Researcher: The target is a RICIN domain-containing protein from Nocardia.

Target sequence: MAELSEGVYRIVNVGTGHVLALDSADQVTVVGEASVEDGWQHWLLSSAPEFGGGIWYITNGRTGTRLGLGDGLVSEGVHVECSGTPMGWQISTDEVHPARYRIAVWPAAEFVLALPGHEIGTEQIGLTRYAATSDIQQWQFHRP

Starting minibinder: NSKKSRYKLAVLEDGKRTSYEDEGDIYRLKYEDEEEVIEATLNMDSEDDKMLVAYLAMEVRREGGWKEIIKALKDPEKRKELVEELKRR

Modelled complex:
């Protein structure tokens, strides 16, 4: 929590090694991809002070649009998107691995970002319920 | 007129609905099941209220149960006790 600062990051999924990216074809769909040197995989973290500490806006570096939900329904497996609807995200460290983070829906923090479809061939980023041992819902933040 | 919601989130599970509505200066938390409807509001200009929501969202992650948290936020004495405890940390 106190370790992250505002700035641009690559956001790497611990379970897959893939990087959070905005699909350049539609500029809305959020996916996990193999790491490449381009701005579709760059995300600006900016503080959301209206919600207090630890809450962030996550903005794609190419489009300037924010990570969010299309219709506001929160459930297991719902996909996230960059559709212009602003949303806050609670970013917190893993209790066992302090360099790993979870990115939770504010304030429905039982739901976190994960790559739940990677094992069935899809790379789309979605929400899963918090699970302490699940690597697919853990992330690392790297400066580009 | 009434302030438009900036966003509205809802979790629907097993006949239970928890909704979260950000109205700018007010944040509404509502839990509803077959037996009861419980609602609490938070003043988003209040640092104490913002600290409470951040803390309690983390507790829900570990234990589940926004119902009990919304109940606690409605009770002025429990709310005050929690704020004082968090300020000591």
């Amino acid at each position: 929590m106190a370790e992250l600062s505002e700035g641009v990051y690559r956001i790497v999924n611990v379970g897959t090694g893939h990087v959070l990216a905005l699909d350049s074809a539609d500029q809305v769909t959020v996916v996990g991809e193999a790491s490449v040197e381009d701005g579709w995989q760059h995300w600006l973290l900016s503080s959301a002070p209206e919600f207090g500490g630890g809450i962030w806006y996550i903005t794609n570096g190419r489009t300037g649009t924010r990570l969010g939900l299309g219709d506001g329904l929160v459930s297991e497996g719902v996909h996230v998107e960059c559709s212009g609807t602003p949303m806050g995200w609670q970013i917190s460290t893993d209790e066992v691995h302090p360099a790993r983070y979870r990115i939770a829906v504010w304030p429905a923090a039982e739901f976190v970002l994960a790559l739940p479809g990677h094992e069935i061939g899809t790379e789309q980023i979605g929400l899963t319920r918090y699970a302490a041992t699940s690597d697919i819902q853990q992330w690392q933040f790297h400066r580009p | 007129n009434s302030k438009k919601s900036r966003y509205k989130l809802a979790v629907l599970e097993d006949g239970k609905r928890t909704s979260y509505e950000d109205e700018g200066d007010i944040y509404r938390l509502k839990y509803e099941d077959e037996e009861e409807v419980i609602e609490a509001t938070l003043n988003m200009d209040s640092e104490d209220d913002k600290m409470l929501v951040a803390y309690l969202a983390m507790e829900v992650r570990r234990e589940g149960g926004w119902k009990e948290i919304i109940k606690a936020l409605k009770d002025p004495e429990k709310r005050k006790e929690l704020v004082e405890e968090l300020k000591r940390r």

All structures and outcomes here are predictions, with no binding measurements behind them.

What does Y7F do in the binder's first strand?

Modeller: It is predicted to be harmless but no help, so the start remains the parent, the best design so far. Y7 rests against target F51 and hydrogen-bonds to the backbone of target W106. Phenylalanine loses that bond but lies against both residues, which suggests the hydroxyl is dispensable.

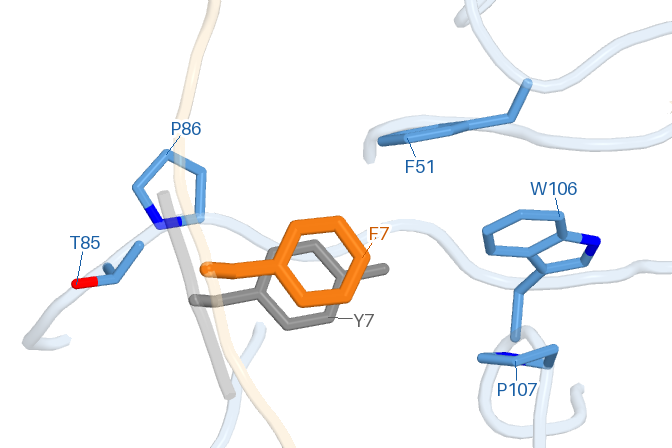
Y7F, with the old side chain gray, the new one orange, and target residues including F51 and W106 blue. The close-ups each come from a single predicted structure, whose polar contacts are dashed; some don't hold up in repeat predictions, and the text doesn't count them.

Researcher: And L9I, further along that strand?

Modeller: It comes out level in the prediction and is not kept. Both side chains sit against target G72 and V74, and isoleucine trades target M87 for P107. A hydrophobic residue of the same size seems to serve equally well.

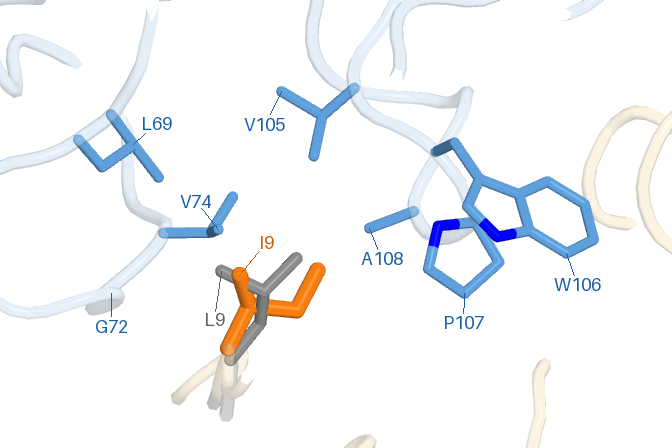
L9I beside target G72, V74 and P107.

Researcher: What about L9Y?

Modeller: This mutant is predicted to bind far worse. Leucine fits against target G72, V74 and M87, whereas the tyrosine version cannot be placed reliably on the target. With no new contacts to read, I can only infer that the larger, more polar ring suits this spot poorly.

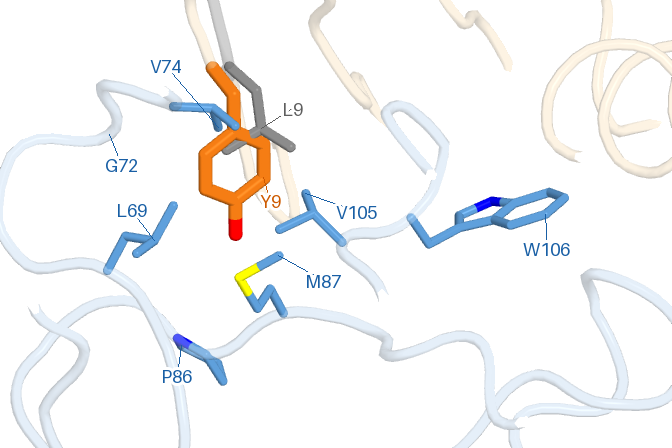
L9Y among target G72, V74, M87 and W106.

Researcher: In the binder's first helix, how does A57W fare?

Modeller: It comes out behind in the prediction. The small methyl group of A57 lies directly against target W106, and the mutant has no dependable bound arrangement. There is probably too little room for an indole between the helix and the target.

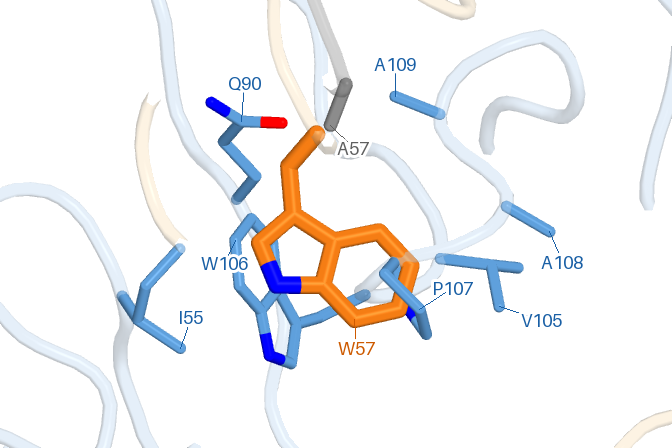
A57W laid onto the parent's pose, near target Q90, W106, P107 and A109.

Researcher: Suppose Y7F is combined with A54M in the first helix.

Modeller: Predicted binding is about the same, and neither change is kept. F7 gives up the tyrosine's contacts with target F51 and W106 and only grazes target T85 and P86. Position 54 stays marginal, brushing target Q90 as alanine and target F51 as methionine.

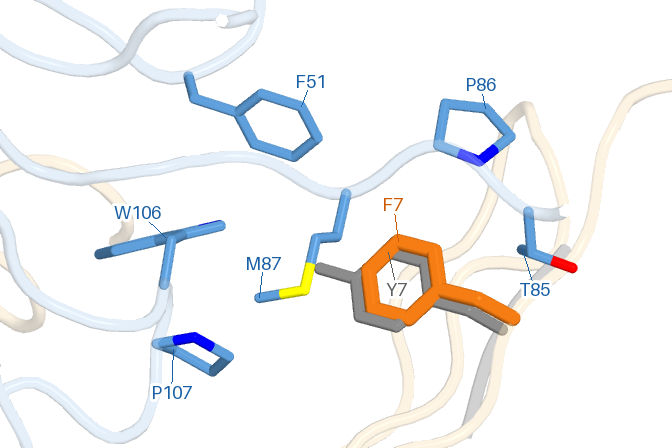
Y7F in the double mutant, with target F51, T85, P86 and W106.

Researcher: What happens with V53M, in the same helix?

Modeller: The modelled interface improves, and this mutant becomes the parent. Valine contacts target W106, while methionine reaches target P107 as well. Its longer, flexible side chain plausibly covers these two nonpolar rings better. Elsewhere, binder Y7 gains a hydrogen bond to the backbone of target G88, and binder W66 loses contact with target P107.

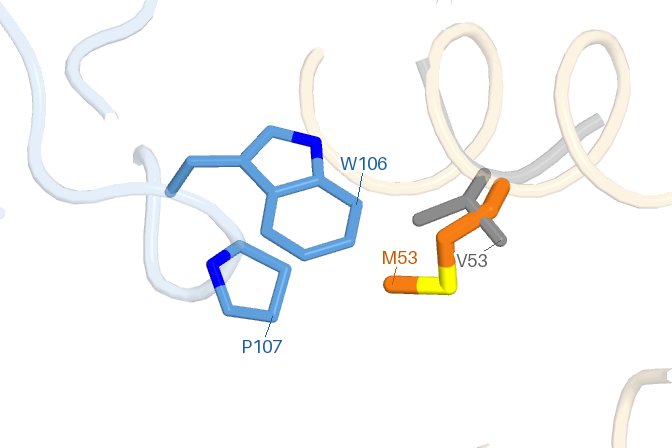
V53M next to target W106 and P107.

Researcher: And M53R together with R61K, both in that helix?

Modeller: That is expected to be a much weaker binder. R53 lies against target F51 and W106 and bonds to the backbone of target E50, but no longer reaches target P107. In the parent, R61 hydrogen-bonds to target S92 and the A109 backbone and leans on target Y130; lysine merely skims target Q90 and A109. Binder Y27 and M58 lose packing too. Either change, or both, could be responsible.

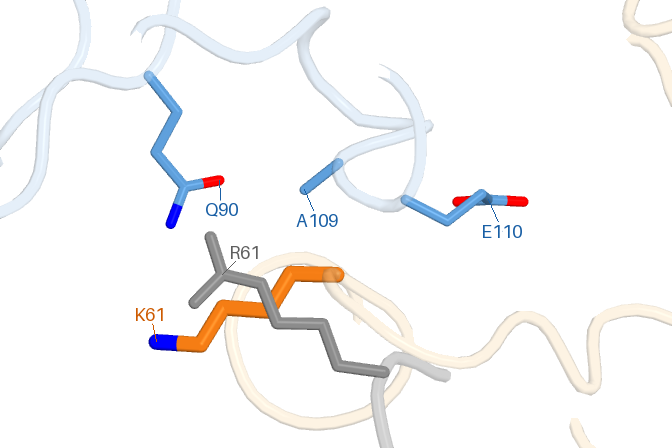
R61K near target Q90, A109 and E110, with the old binder laid onto the new pose.

Researcher: What does W66K do in the second helix?

Modeller: It is predicted to be neutral, so the parent stands. The tryptophan's hydrogen bond to target E110 becomes a salt bridge, and binder R61 also settles against E110. Losses may offset this: binder R62 gives up its salt bridge with target E95, and binder Y20 and M58 come away from target A108 and Q90, respectively.

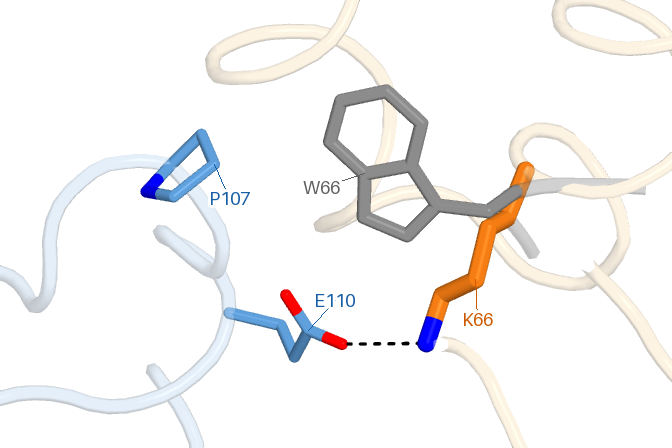
W66K with target P107 and E110.

Researcher: Back on the first strand, what about Y7W with L9S?

Modeller: The pair comes out far behind in the prediction, without a trustworthy placement on the target. In the parent, these positions together cover target F51, G72, V74, M87 and W106. Serine would remove hydrophobic surface and tryptophan might crowd its neighbours, but their effects cannot be separated here.

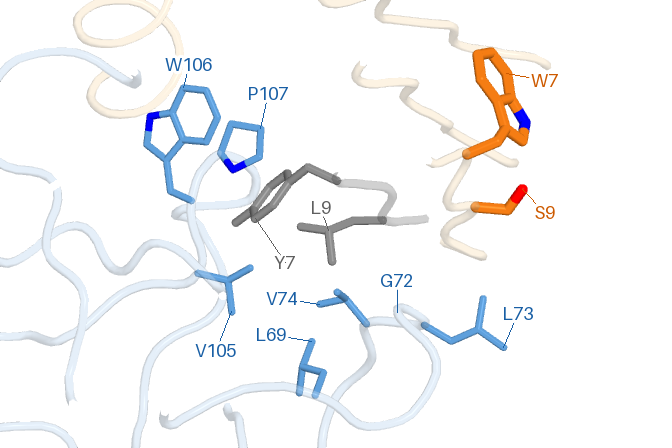
Y7W and L9S laid onto the parent's pose, by target G72, V74 and W106.

Researcher: How about D22K, on the second strand?

Modeller: The prediction is essentially unchanged, and aspartate stays. D22 has no consistent partner on the target, while lysine reaches target F51. Binder W66 regains target P107, but binder Y7, R61 and R62 each lose a polar interaction, so the gains and losses may cancel.

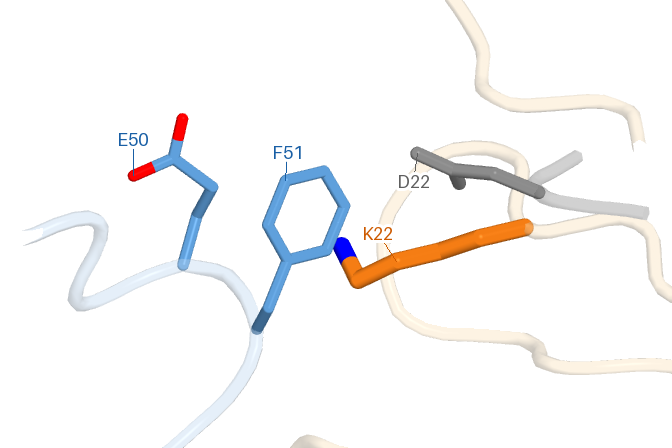
D22K near target E50 and F51.

Researcher: What if V60G in the first helix is paired with W66K?

Modeller: This mutant is predicted to bind better, and both changes pass into the parent. V60 sat against target E110. Now the backbones of binder G60 and R61 hydrogen-bond to target R129, while K66 lies along target E110 and forms a salt bridge with it. Binder Y7 loses target F51 and G88, and binder Y20 loses target A108.

Since W66K alone was neutral, the glycine appears to matter, either by itself or in partnership with the lysine. Removing the valine side chain may let the end of the helix approach the target more closely.

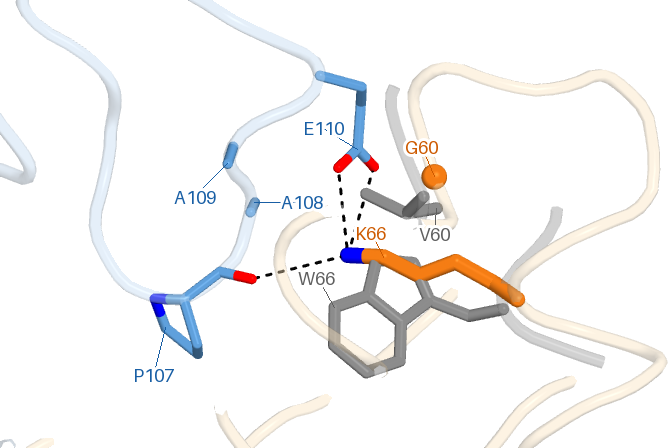
V60G and W66K beside target P107, A108, A109 and E110.

Researcher: And M58T, in the first helix?

Modeller: It is predicted to be harmful. Methionine only brushes target Q90 and A109, and threonine keeps a faint touch on Q90, while binder Y7 shifts its packing from target W106 to F51. These small differences do not explain the loss.

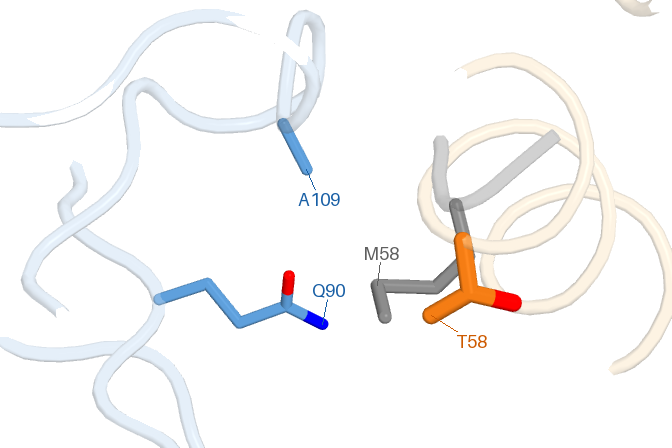
M58T with target Q90 and A109.

Researcher: What comes of A10I, in the first strand?

Modeller: It comes out ahead in the prediction and is carried forward. Both residues make the same backbone hydrogen bonds to target G72 and V74, and binder Y7 loses its packing against target W106, so the contacts offer no clear reason. One possibility is that isoleucine, which favors extended strands, steadies the backbone for this pairing.

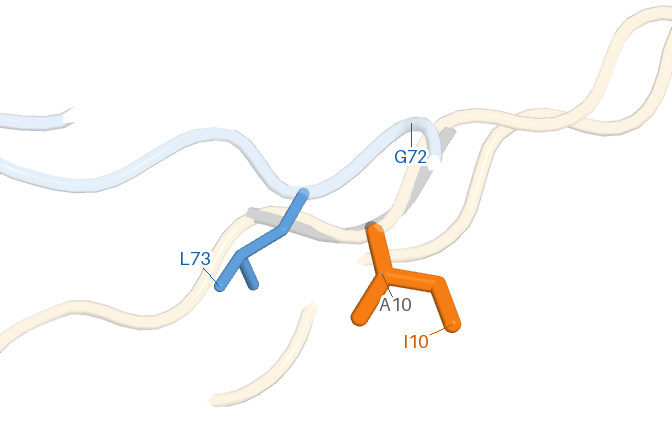
A10I alongside target G72 and L73.

Researcher: Two residues along, what does L12E do?

Modeller: The modelled interface holds steady, and leucine stays. Glutamate still rests on target L73 and keeps the hydrogen bonds from its backbone to target V74 and S75. The position seems able to accommodate a charge.

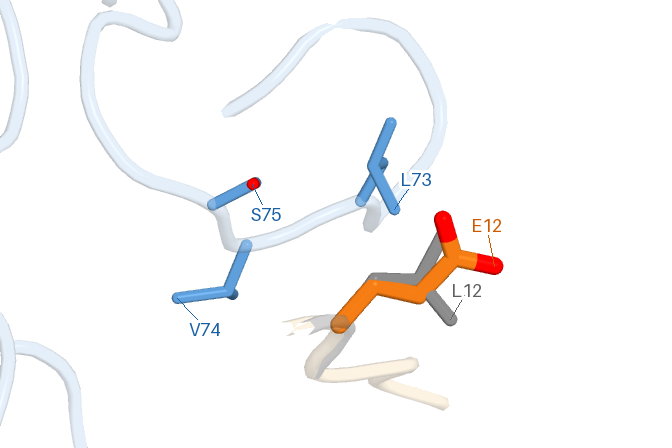
L12E beside target L73, V74 and S75.

Researcher: And L12F?

Modeller: It ties with the parent in the prediction and is not adopted. Phenylalanine loses the contact with target L73, yet the bonds to target V74 and S75 persist. Together with L12E, this suggests that position 12 contributes mainly through its backbone.

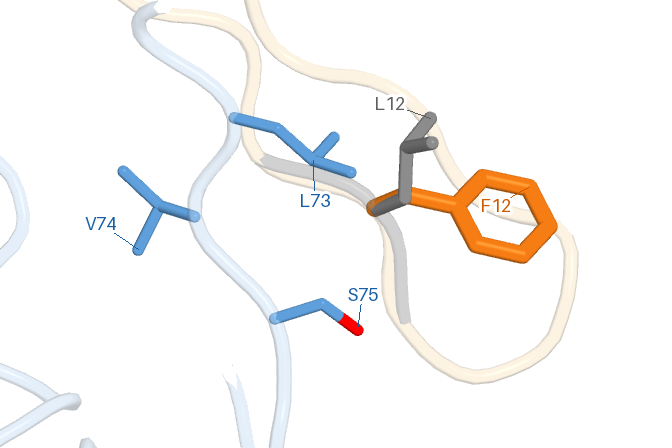
L12F beside target L73, V74 and S75.

Researcher: Returning to the first helix, how does A57I do?

Modeller: The modelled interface deteriorates. Isoleucine still touches target W106 and P107, but the backbone hydrogen bond that A57 makes with target A109 in this parent disappears. As with tryptophan, the likely trouble is bulk holding the helix away from the target.

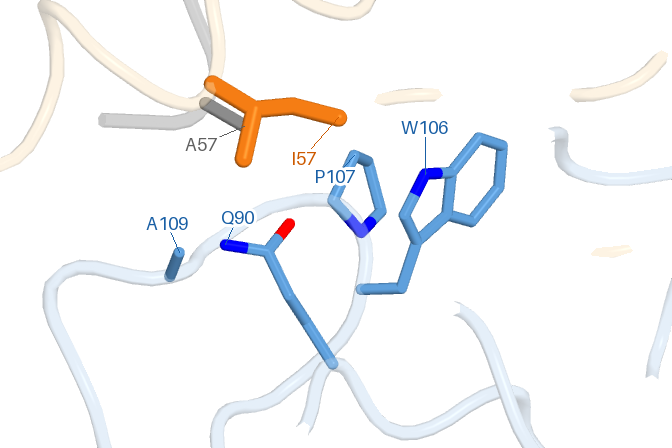
A57I among target Q90, W106, P107 and A109.

Researcher: What about R61M?

Modeller: The mutant is expected to be a weaker binder. Methionine preserves the packing against target E110 and Y130 and the backbone bond to target R129. It loses arginine's hydrogen bond and packing with target A109, and binder A57 also lets go of that residue. A long nonpolar chain apparently does only part of arginine's job.

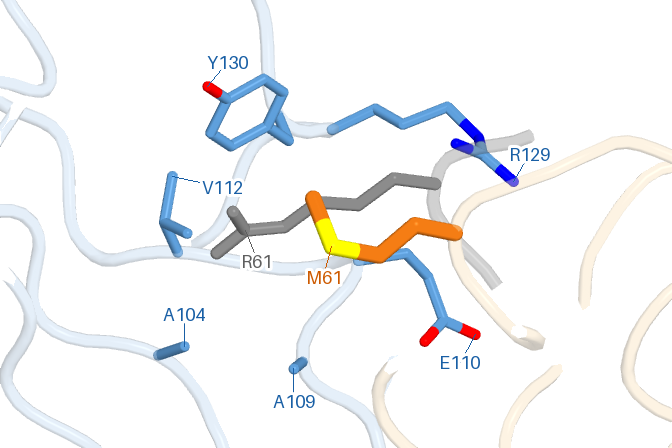
R61M with target A109, E110, R129 and Y130.

Researcher: And K66Y, in the second helix?

Modeller: It is predicted to be very harmful. The salt bridge with target E110 is gone, and tyrosine makes only glancing contact along target P107 to E110. Binder A57 and R61 lose their hydrogen bonds to target A109, and binder G60 loses its bond to target R129. Tryptophan did as well as lysine when position 60 was valine, so the lysine may matter specifically in the arrangement that comes with G60.

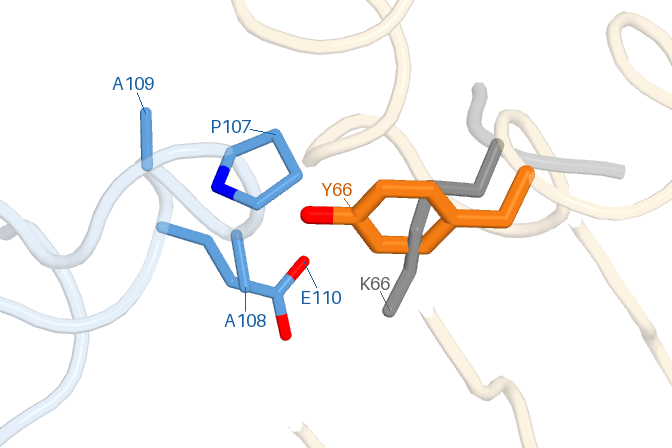
K66Y near target P107, A108, A109 and E110.

Researcher: Which design is best overall?

Modeller: The one carrying A10I, V53M, V60G and W66K. It is predicted to bind far better than the start, and its interface is modelled with confidence.

Its sequence: NSKKSRYKLIVLEDGKRTSYEDEGDIYRLKYEDEEEVIEATLNMDSEDDKMLMAYLAMEGRREGGKKEIIKALKDPEKRKELVEELKRR

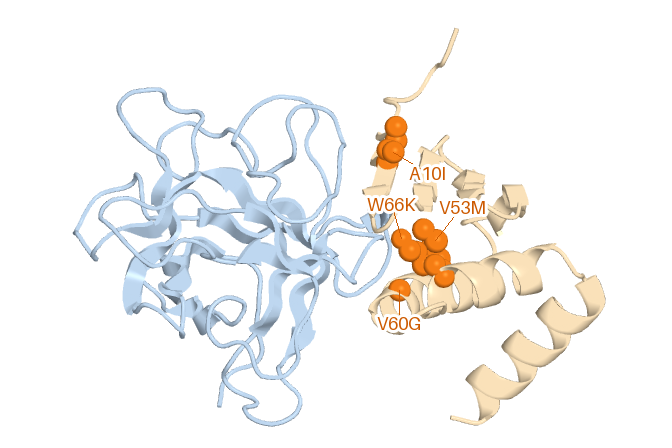
The final complex, with the target pale blue, the binder pale orange, and side chains that differ from the start as orange spheres.

Researcher: So what does this target want from a binder?

Modeller: The predictions favor a binder strand that pairs with target G72 to S75 through the backbones of positions 10 and 12. Isoleucine is preferred over alanine at 10, while 12 accepts quite different side chains. Position 9 suits leucine or isoleucine, and 7 takes tyrosine or phenylalanine. Binder V11 against target V74 and F111, and binder E13 paired with target R129, also belong to this interface, though neither was varied.

In the helices, they favor methionine at 53 over target W106 and P107, a small alanine at 57, and arginine at 61 to bond with the backbone of target A109. Glycine at 60 and lysine at 66 are favored as a pair, engaging target R129 and E110.

They argue against tyrosine at 9, bulk at 57, threonine at 58, methionine at 61, and tyrosine in place of K66. Y7W with L9S and M53R with R61K are also strongly disfavored, though only as combinations.